# A minibinder for the Rng2 CH domain, mutant by mutant

The starting design is an 81-residue helical minibinder set against the calponin-homology (CH) domain of Rng2, a Ras GTPase-activating-like protein from Schizosaccharomyces pombe.

Target: LCRVDEAKKWIEECLGTDLGPTSTFEQSLRNGVVLALLVQKFQPDKLIKIFYSNELQFRHSDNINKFLDFIHGIGLPEIFHFELTDIYEGKNLPKVIYCIHALSYFL

Starting design: DPALHRRADDLLPQLMALVAKGQRTGKMSAADIKALRVIYGDLAPALFAFKSGRQPVKYARTLQKLVDQAQKLIDEVKARN

A model of the two together, with the target as the first chain:
Amino acid sequence: LCRVDEAKKWIEECLGTDLGPTSTFEQSLRNGVVLALLVQKFQPDKLIKIFYSNELQFRHSDNINKFLDFIHGIGLPEIFHFELTDIYEGKNLPKVIYCIHALSYFL
Amino acid sequence: DPALHRRADDLLPQLMALVAKGQRTGKMSAADIKALRVIYGDLAPALFAFKSGRQPVKYARTLQKLVDQAQKLIDEVKARN
Repeated sequence: LCRVDEAKKWIEECLGTDLGPTSTFEQSLRNGVVLALLVQKFQPDKLIKIFYSNELQFRHSDNINKFLDFIHGIGLPEIFHFELTDIYEGKNLPKVIYCIHALSYFL
Repeated sequence: DPALHRRADDLLPQLMALVAKGQRTGKMSAADIKALRVIYGDLAPALFAFKSGRQPVKYARTLQKLVDQAQKLIDEVKARN
């Protein structure tokens, strides 16, 4: 099943940076920045605008939607997808981890 | 360093705008477009890492190098185009 530490370590390898403790990693995903950075890494030819500021929190959904578009576009099976509300509203962060873990094997 | 953070924040949209201009006009070399994309892809995660506050000396040095490289590339591409 979903393994938070494995998902975190995979992203750390992809981005070349640490993402902080595993205990806070799921909550750290909610602004979509890490996910958008991941998209940018795997689509270097298609620059995306990443919204880092907490002052415009509604723009964090744009970060998340870039990730959702990316996994749809590469053909990740939909059983592994999550919805915006699962992450943006924090309603099902384990489903987001499940998606990331599946993505790491798909890529 | 707030000045470093602000410099990186300013450069990311400039890089994106130059890539868009190069794609739209067709007058920018493929090598320049590729270099702009590469530095954008390196700068964005470096800025994220720096903002985290973790390993502040390491990430500040990394970000500073990338900011300097990005500025130099922007200036050179603008001069050619």

All structures here are modelled, so every effect on binding is a prediction, not a measurement.

The binder's first helix lies against the target loop around Leu47. Its second helix runs from that loop to a hydrophobic patch that includes target Val34 and Leu37. The following loop and third helix make polar contacts around target Asp18. Each mutant is compared with the parent, the best design so far.

## Glutamine 23 to glutamate, lysine 51 to phenylalanine

Binder Gln23, in helix 1, grazes target Asp45, and binder Lys51, in helix 2, grazes target Tyr52. Before this pair goes on the order sheet, does it hurt binding?

Prediction: Yes, binding suffers badly, and no reliable pose emerges. Glutamate may repel Asp45, but the two effects cannot be separated.

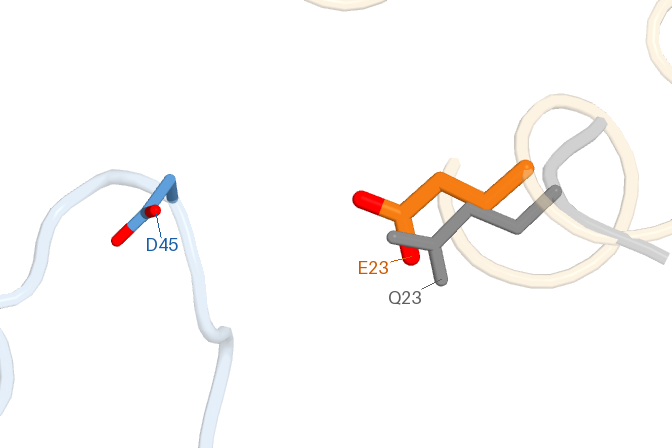
Glutamine 23 to glutamate near target Asp45, with the old side chain gray, the new one orange and the target blue. Only one of the repeated predictions is pictured each time, with dashes for its possible hydrogen bonds; some don't hold up in repeat predictions, and the text doesn't count them.

## Methionine 16 to phenylalanine, tyrosine 40 to valine

Binder Met16, in helix 1, rests on target Leu47, Ile48 and Lys49. Binder Tyr40, in helix 2, meets target Gln40 and Leu47 and hydrogen-bonds to the Ile48 backbone. Do these mutations tend to improve or spoil binding?

Prediction: They spoil it severely, leaving the binder's placement uncertain. Valine lacks tyrosine's reach and hydroxyl, and a rigid ring may fit poorly where methionine can bend.

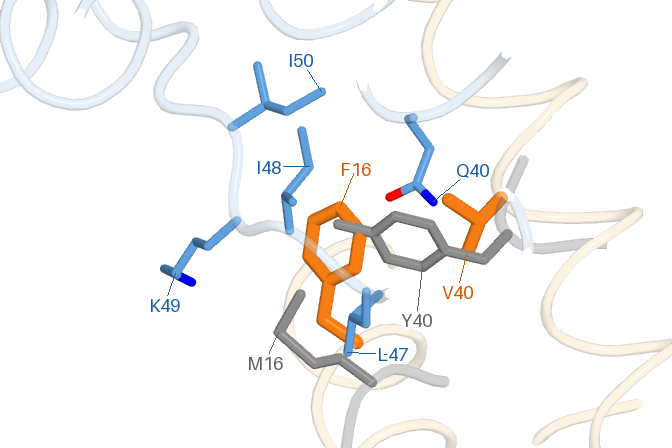
Methionine 16 to phenylalanine and tyrosine 40 to valine, with target Gln40 and Leu47 through Ile50.

## Leucine 47 to methionine

The binder's own Leu47, in helix 2, has no consistent target contact. How would you characterise the effect of methionine here?

Prediction: Very unfavourable, with no convincing bound arrangement. The parent's contacts do not explain the loss.

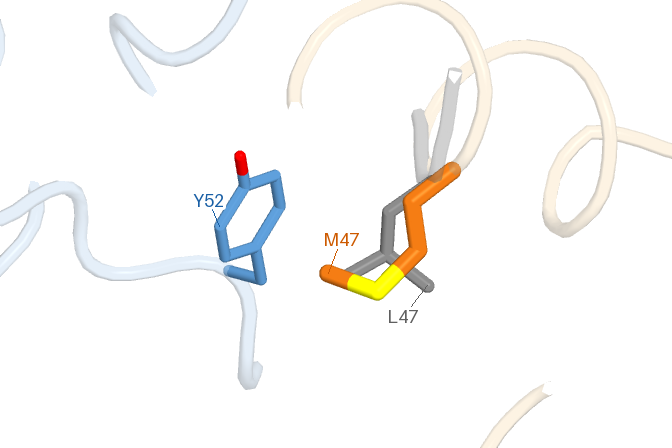
Binder leucine 47 to methionine, with target Tyr52.

## Phenylalanine 48 to leucine

Binder Phe48, in helix 2, covers target Thr17, Leu19, Val33, Val34 and Leu37. Is leucine positive, negative or null for affinity?

Prediction: Strongly negative, most likely. The mutant cannot be placed with confidence, suggesting that this parent depends on the ring's broad hydrophobic coverage.

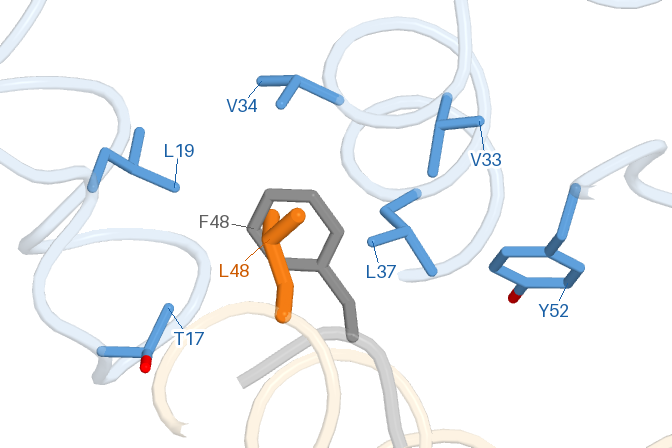
Phenylalanine 48 to leucine, with target Thr17, Leu19, Val33, Val34 and Leu37.

## Tyrosine 59 to phenylalanine

Binder Tyr59, in helix 3, hydrogen-bonds to target Thr17 and Asp18 and leans on the latter. Any binding benefit from phenylalanine?

Prediction: None. It is a liability, and the pose becomes doubtful. The mutation removes only the hydroxyl, so lost hydrogen bonds are the likely cause.

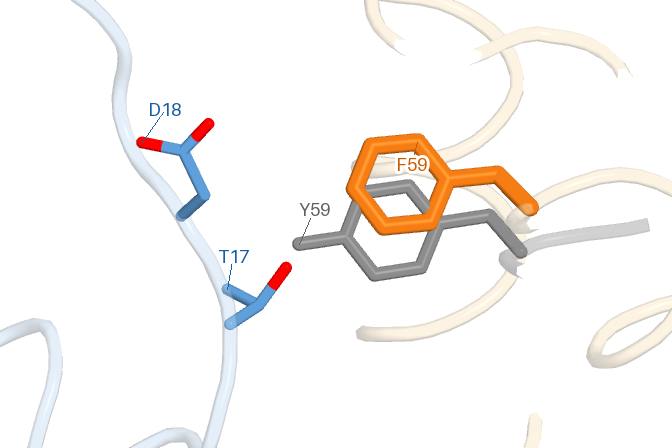
Tyrosine 59 to phenylalanine, with target Thr17 and Asp18.

## Alanine 49 to valine

Binder Ala49, in helix 2, just brushes target Thr17. Before valine is ordered, does it hurt binding?

Prediction: Yes, binding suffers greatly, and no dependable complex forms. A beta-branched side chain may crowd this spot or suit the helix less well than alanine.

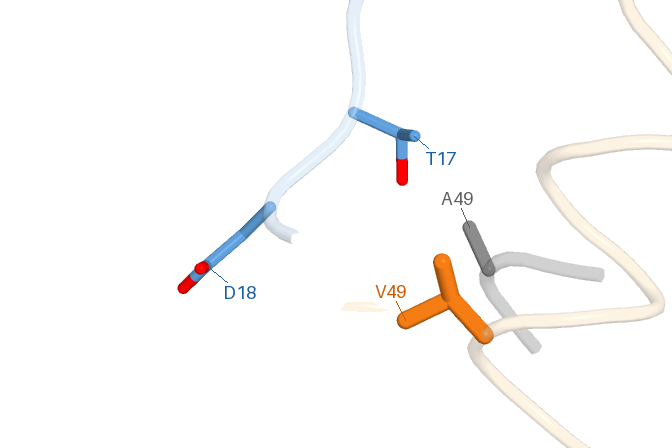
Alanine 49 to valine, with target Thr17 and Asp18.

## Lysine 51 to glutamate

Binder Lys51 makes only glancing contact with target Tyr52. Could you say whether reversing its charge improves or spoils binding?

Prediction: It spoils it badly, and the pose is unresolved. So faint a contact offers little explanation, though added negative charge may be unwelcome here.

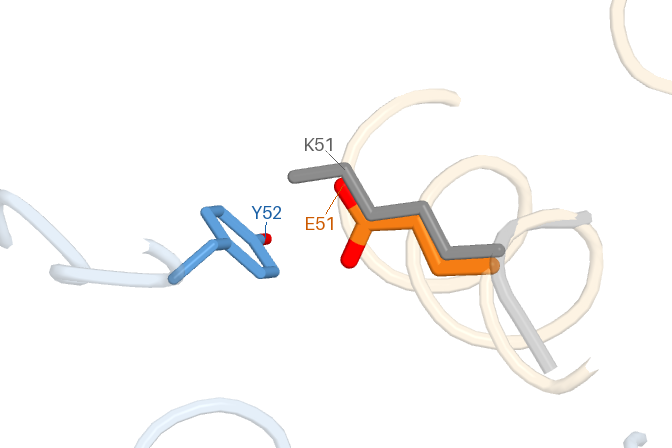
Lysine 51 to glutamate, laid onto the parent's pose, with target Tyr52.

## Arginine 37 to glutamine, lysine 51 to asparagine

Binder Arg37, in helix 2, lies against target Asp45 and Leu47, forming a salt bridge with Asp45 and a hydrogen bond to its backbone. Binder Lys51 skims target Tyr52. What is the pair's effect on binding?

Prediction: Very favourable, and this mutant becomes the parent. Gln37 keeps the packing and hydrogen bond without the salt bridge, Asn51 still skims Tyr52, and binder Leu47 now settles against that tyrosine. Shorter, neutral side chains may let helix 2 seat better, though neither mutation can take the credit alone.

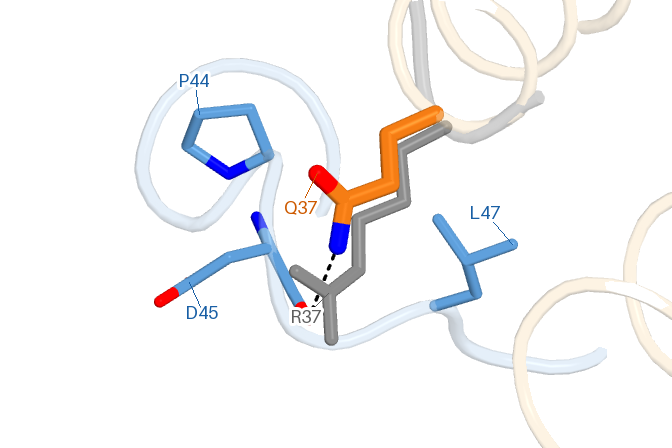
Arginine 37 to glutamine, with target Pro44, Asp45 and Leu47.

## Tyrosine 40 to phenylalanine, arginine 54 to tyrosine

Binder Tyr40 hydrogen-bonds to the backbone of target Ile48. Arg54, in the binder's loop, lies along target Asp18, Leu19 and Gly20, engaging both the charge and backbone of Asp18. How does this pair rate for affinity: positive, negative or null?

Prediction: Strongly negative, most likely. Phe40 keeps its packing but loses the hydrogen bond, while Tyr54 merely rests on target Asp18, Gly20 and Pro21. Binder Lys58 gains a salt bridge to Asp18, but binder Gln55 loses its bond there, and Phe48 and Tyr59 let go of target Thr17. The thinner polar network probably accounts for the drop.

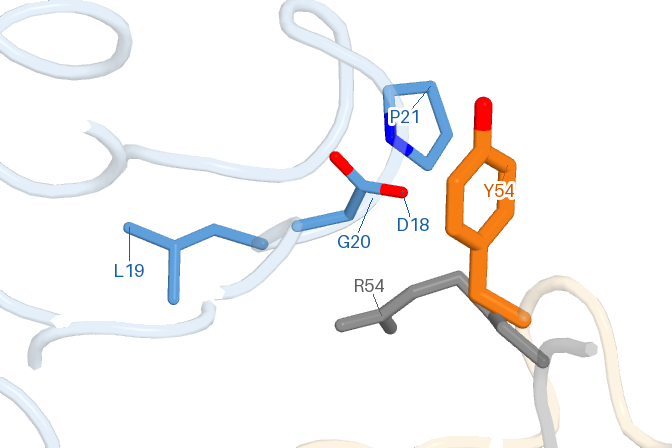
Arginine 54 to tyrosine, with target Asp18 through Pro21.

## Methionine 16 to isoleucine

Binder Met16 spans target Leu47, Ile48 and Lys49. Any binding benefit from isoleucine?

Prediction: Yes, an expected benefit, and the mutation is carried forward. Ile16 touches target Leu47 and Lys49 but no longer Ile48. The gain may come from a less flexible hydrophobic side chain, which gives up less freedom on binding.

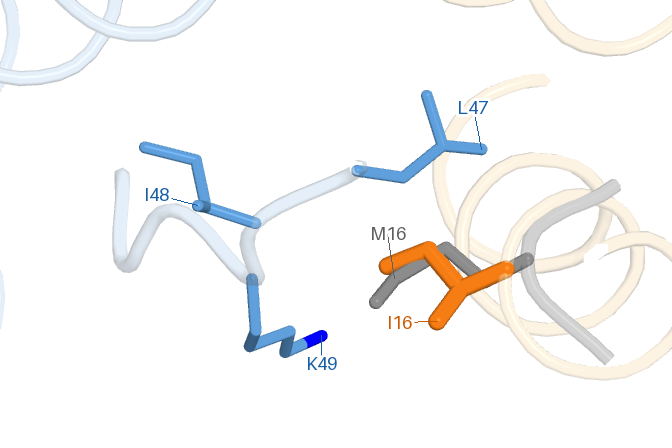
Methionine 16 to isoleucine, with target Leu47, Ile48 and Lys49.

## Isoleucine 16 to phenylalanine, leucine 47 to tryptophan

Binder Ile16 sits on target Leu47 and Lys49, and binder Leu47 on target Tyr52. Before these aromatics go on order, do they hurt binding?

Prediction: Yes, binding suffers heavily, with no trustworthy pose. The rings may be too bulky, although neither is tested alone.

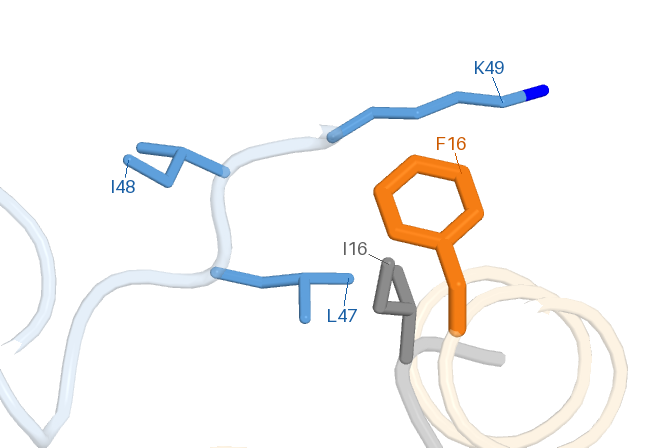
Isoleucine 16 to phenylalanine, with target Leu47, Ile48 and Lys49.

## Proline 13 to aspartate, proline 45 to valine

Binder Pro13, in helix 1, has no lasting target contact, while Pro45, in helix 2, meets target Leu37. Does replacing both tend to improve or spoil binding?

Prediction: It tends to improve it, and both mutations join the parent. Binder Asp13 and Asp9 each gain a salt bridge to target Lys49, and Val45 contacts target Thr17. Charge pairing may help, as may restoring the backbone NH groups that prolines deny a helix.

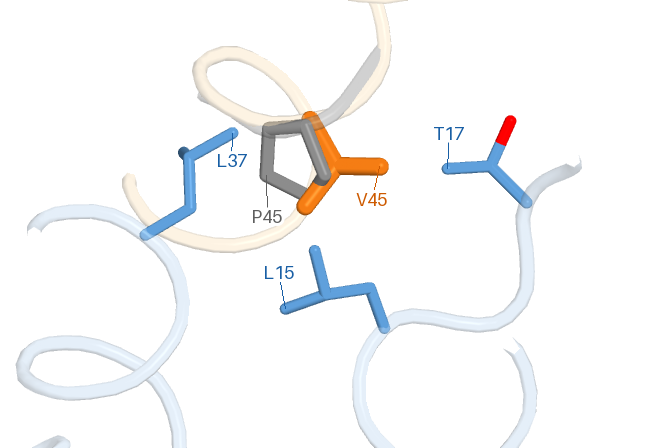
Proline 45 to valine, with target Leu15, Thr17 and Leu37.

## Leucine 15 to glycine, alanine 44 to leucine

Binder Leu15, in helix 1, scarcely reaches target Leu47. Binder Ala44, in helix 2, hydrogen-bonds through its backbone to target Tyr52. How would you characterise this mutant's binding?

Prediction: Unfavourable, as binding suffers. Leu44 keeps the bond and adds packing against target Leu37, Gln40, Ile50 and Tyr52, and Gly15 remains marginal. However, binder Asp9 loses target Lys49, and binder Leu12 loses Tyr52. Glycine may loosen helix 1, or the larger Leu44 may displace it.

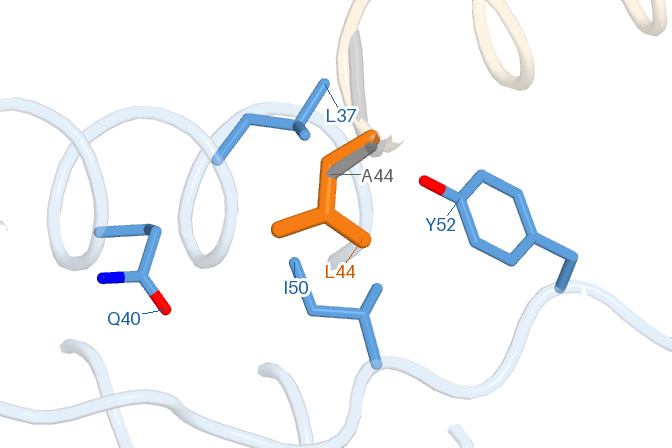
Alanine 44 to leucine, with target Leu37, Gln40, Ile50 and Tyr52.

## Phenylalanine 48 to leucine in the current parent

Binder Phe48 now covers target Thr17, Leu19, Val34 and Leu37. In this setting, is leucine positive, negative or null for affinity?

Prediction: Null, most likely, and the parent keeps phenylalanine. Leu48 reaches only Val34 and Leu37, while target Asp18 loses packing from binder Arg54 and a hydrogen bond from Tyr59. The same mutation is very costly in the starting design, so the intervening changes probably make the interface less reliant on this ring.

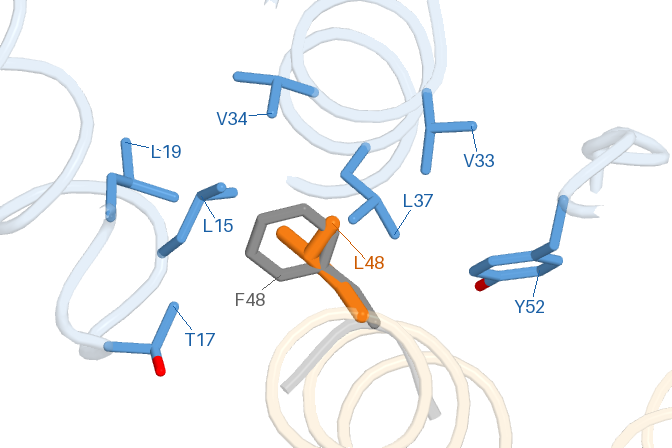
Phenylalanine 48 to leucine, with target Thr17, Leu19, Val34, Leu37 and their neighbours.

## Valine 45 to glutamate, alanine 49 to threonine

Binder Val45 rests on target Thr17, which binder Ala49 lightly brushes. Any binding benefit from this polar pair?

Prediction: None. It is a serious liability. Neither new residue holds a target contact, binder Arg54 leaves target Leu19, and binder Tyr59 loses its bond to target Asp18. Glutamate may be a poor match so near hydrophobic residues and Asp18, and threonine shares the branching of the valine tried at 49.

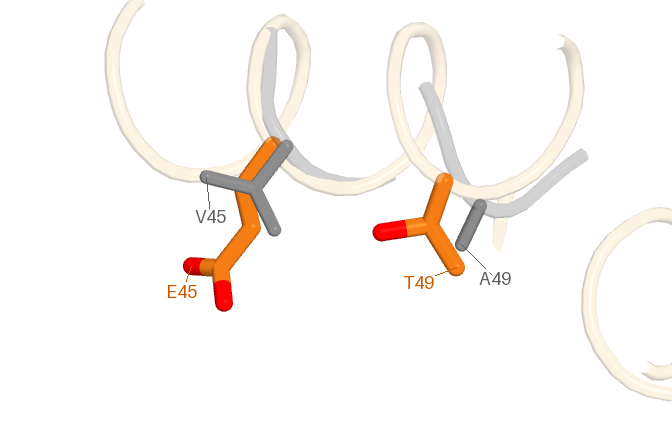
Valine 45 to glutamate and alanine 49 to threonine, with the parent laid onto the mutant's pose.

## Phenylalanine 48 to threonine, arginine 54 to proline

Binder Phe48 covers the hydrophobic patch, and binder Arg54 runs along target Asp18 to Gly20, pairing with the aspartate. Before this mutant is ordered, do its changes hurt binding?

Prediction: Yes, binding suffers greatly. Thr48 touches only target Val33 and Leu37, Pro54 has no stable contact, and binder Tyr59 loses its bond to Asp18. Weakening hydrophobic and polar contacts together is probably too much to absorb.

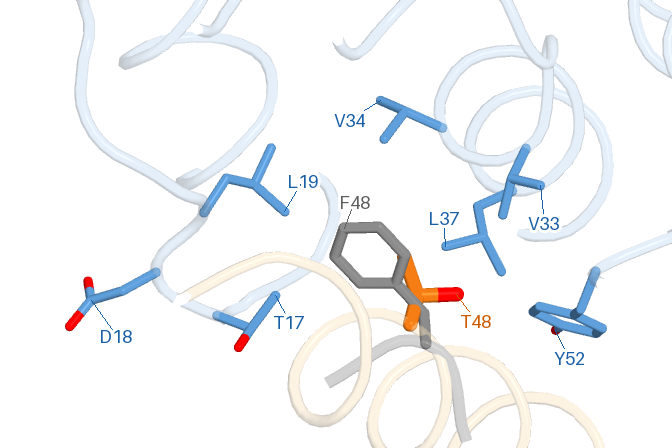
Phenylalanine 48 to threonine, with target Thr17 through Leu19, Val33, Val34 and Leu37.

## Aspartate 13 to glutamate, glutamine 23 to isoleucine

Binder Asp13 forms a salt bridge with target Lys49, and binder Gln23 now hydrogen-bonds to the backbone of target Asp45. Would you expect these mutations to improve or spoil binding?

Prediction: They seem to do neither, so the parent stays. Glu13 keeps the salt bridge and adds packing against Lys49, while Ile23 loses touch with the target. Either both effects are small or they cancel.

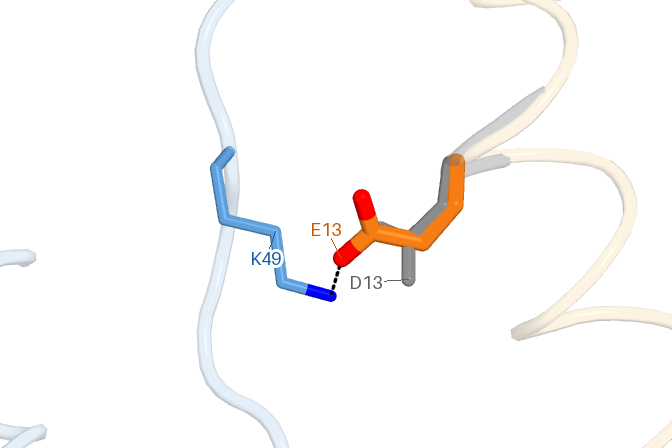
Aspartate 13 to glutamate, with target Lys49.

## The resulting design and what the target wants

The best of the series combines proline 13 to aspartate, methionine 16 to isoleucine, arginine 37 to glutamine, proline 45 to valine and lysine 51 to asparagine. It is predicted to bind far better than the starting design, with a confidently modelled interface.

Final design: DPALHRRADDLLDQLIALVAKGQRTGKMSAADIKALQVIYGDLAVALFAFNSGRQPVKYARTLQKLVDQAQKLIDEVKARN

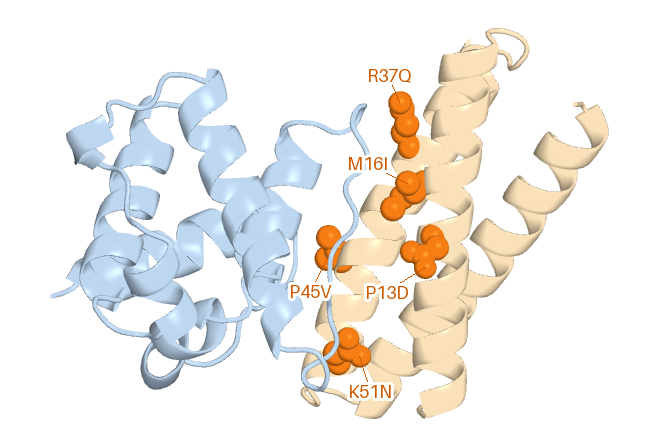
The whole final complex, with the target pale blue, the binder pale orange and side chains that differ from the start as orange spheres.

Along the target loop from Asp45 to Tyr52, the predictions favour aliphatic packing from binder Leu12, Ile16, Val19 and Leu47, with acidic residues at 9 and 13 facing target Lys49. Binder Gln37 and Tyr40 supply hydrogen bonds to that loop's backbone. Neutral amides at binder 37 and 51 are favoured as a pair, as are Asp13 and Val45 in place of prolines.

Over target Val34 and Leu37, the predictions favour a sizeable hydrophobic residue at binder 48: phenylalanine is the safer choice, and leucine's tolerance depends on the rest of the design. At target Asp18, they favour the charge of binder Arg54 and the hydroxyl of Tyr59.

Single mutations of the starting design argue against Met47, Val49, Glu51 and Phe59 in the binder. Paired mutations warn, less specifically, against aromatics at 16 and 47, glycine at 15, glutamate at 45 and replacing Tyr40 or Arg54. Extra contacts alone do not ensure better predicted binding.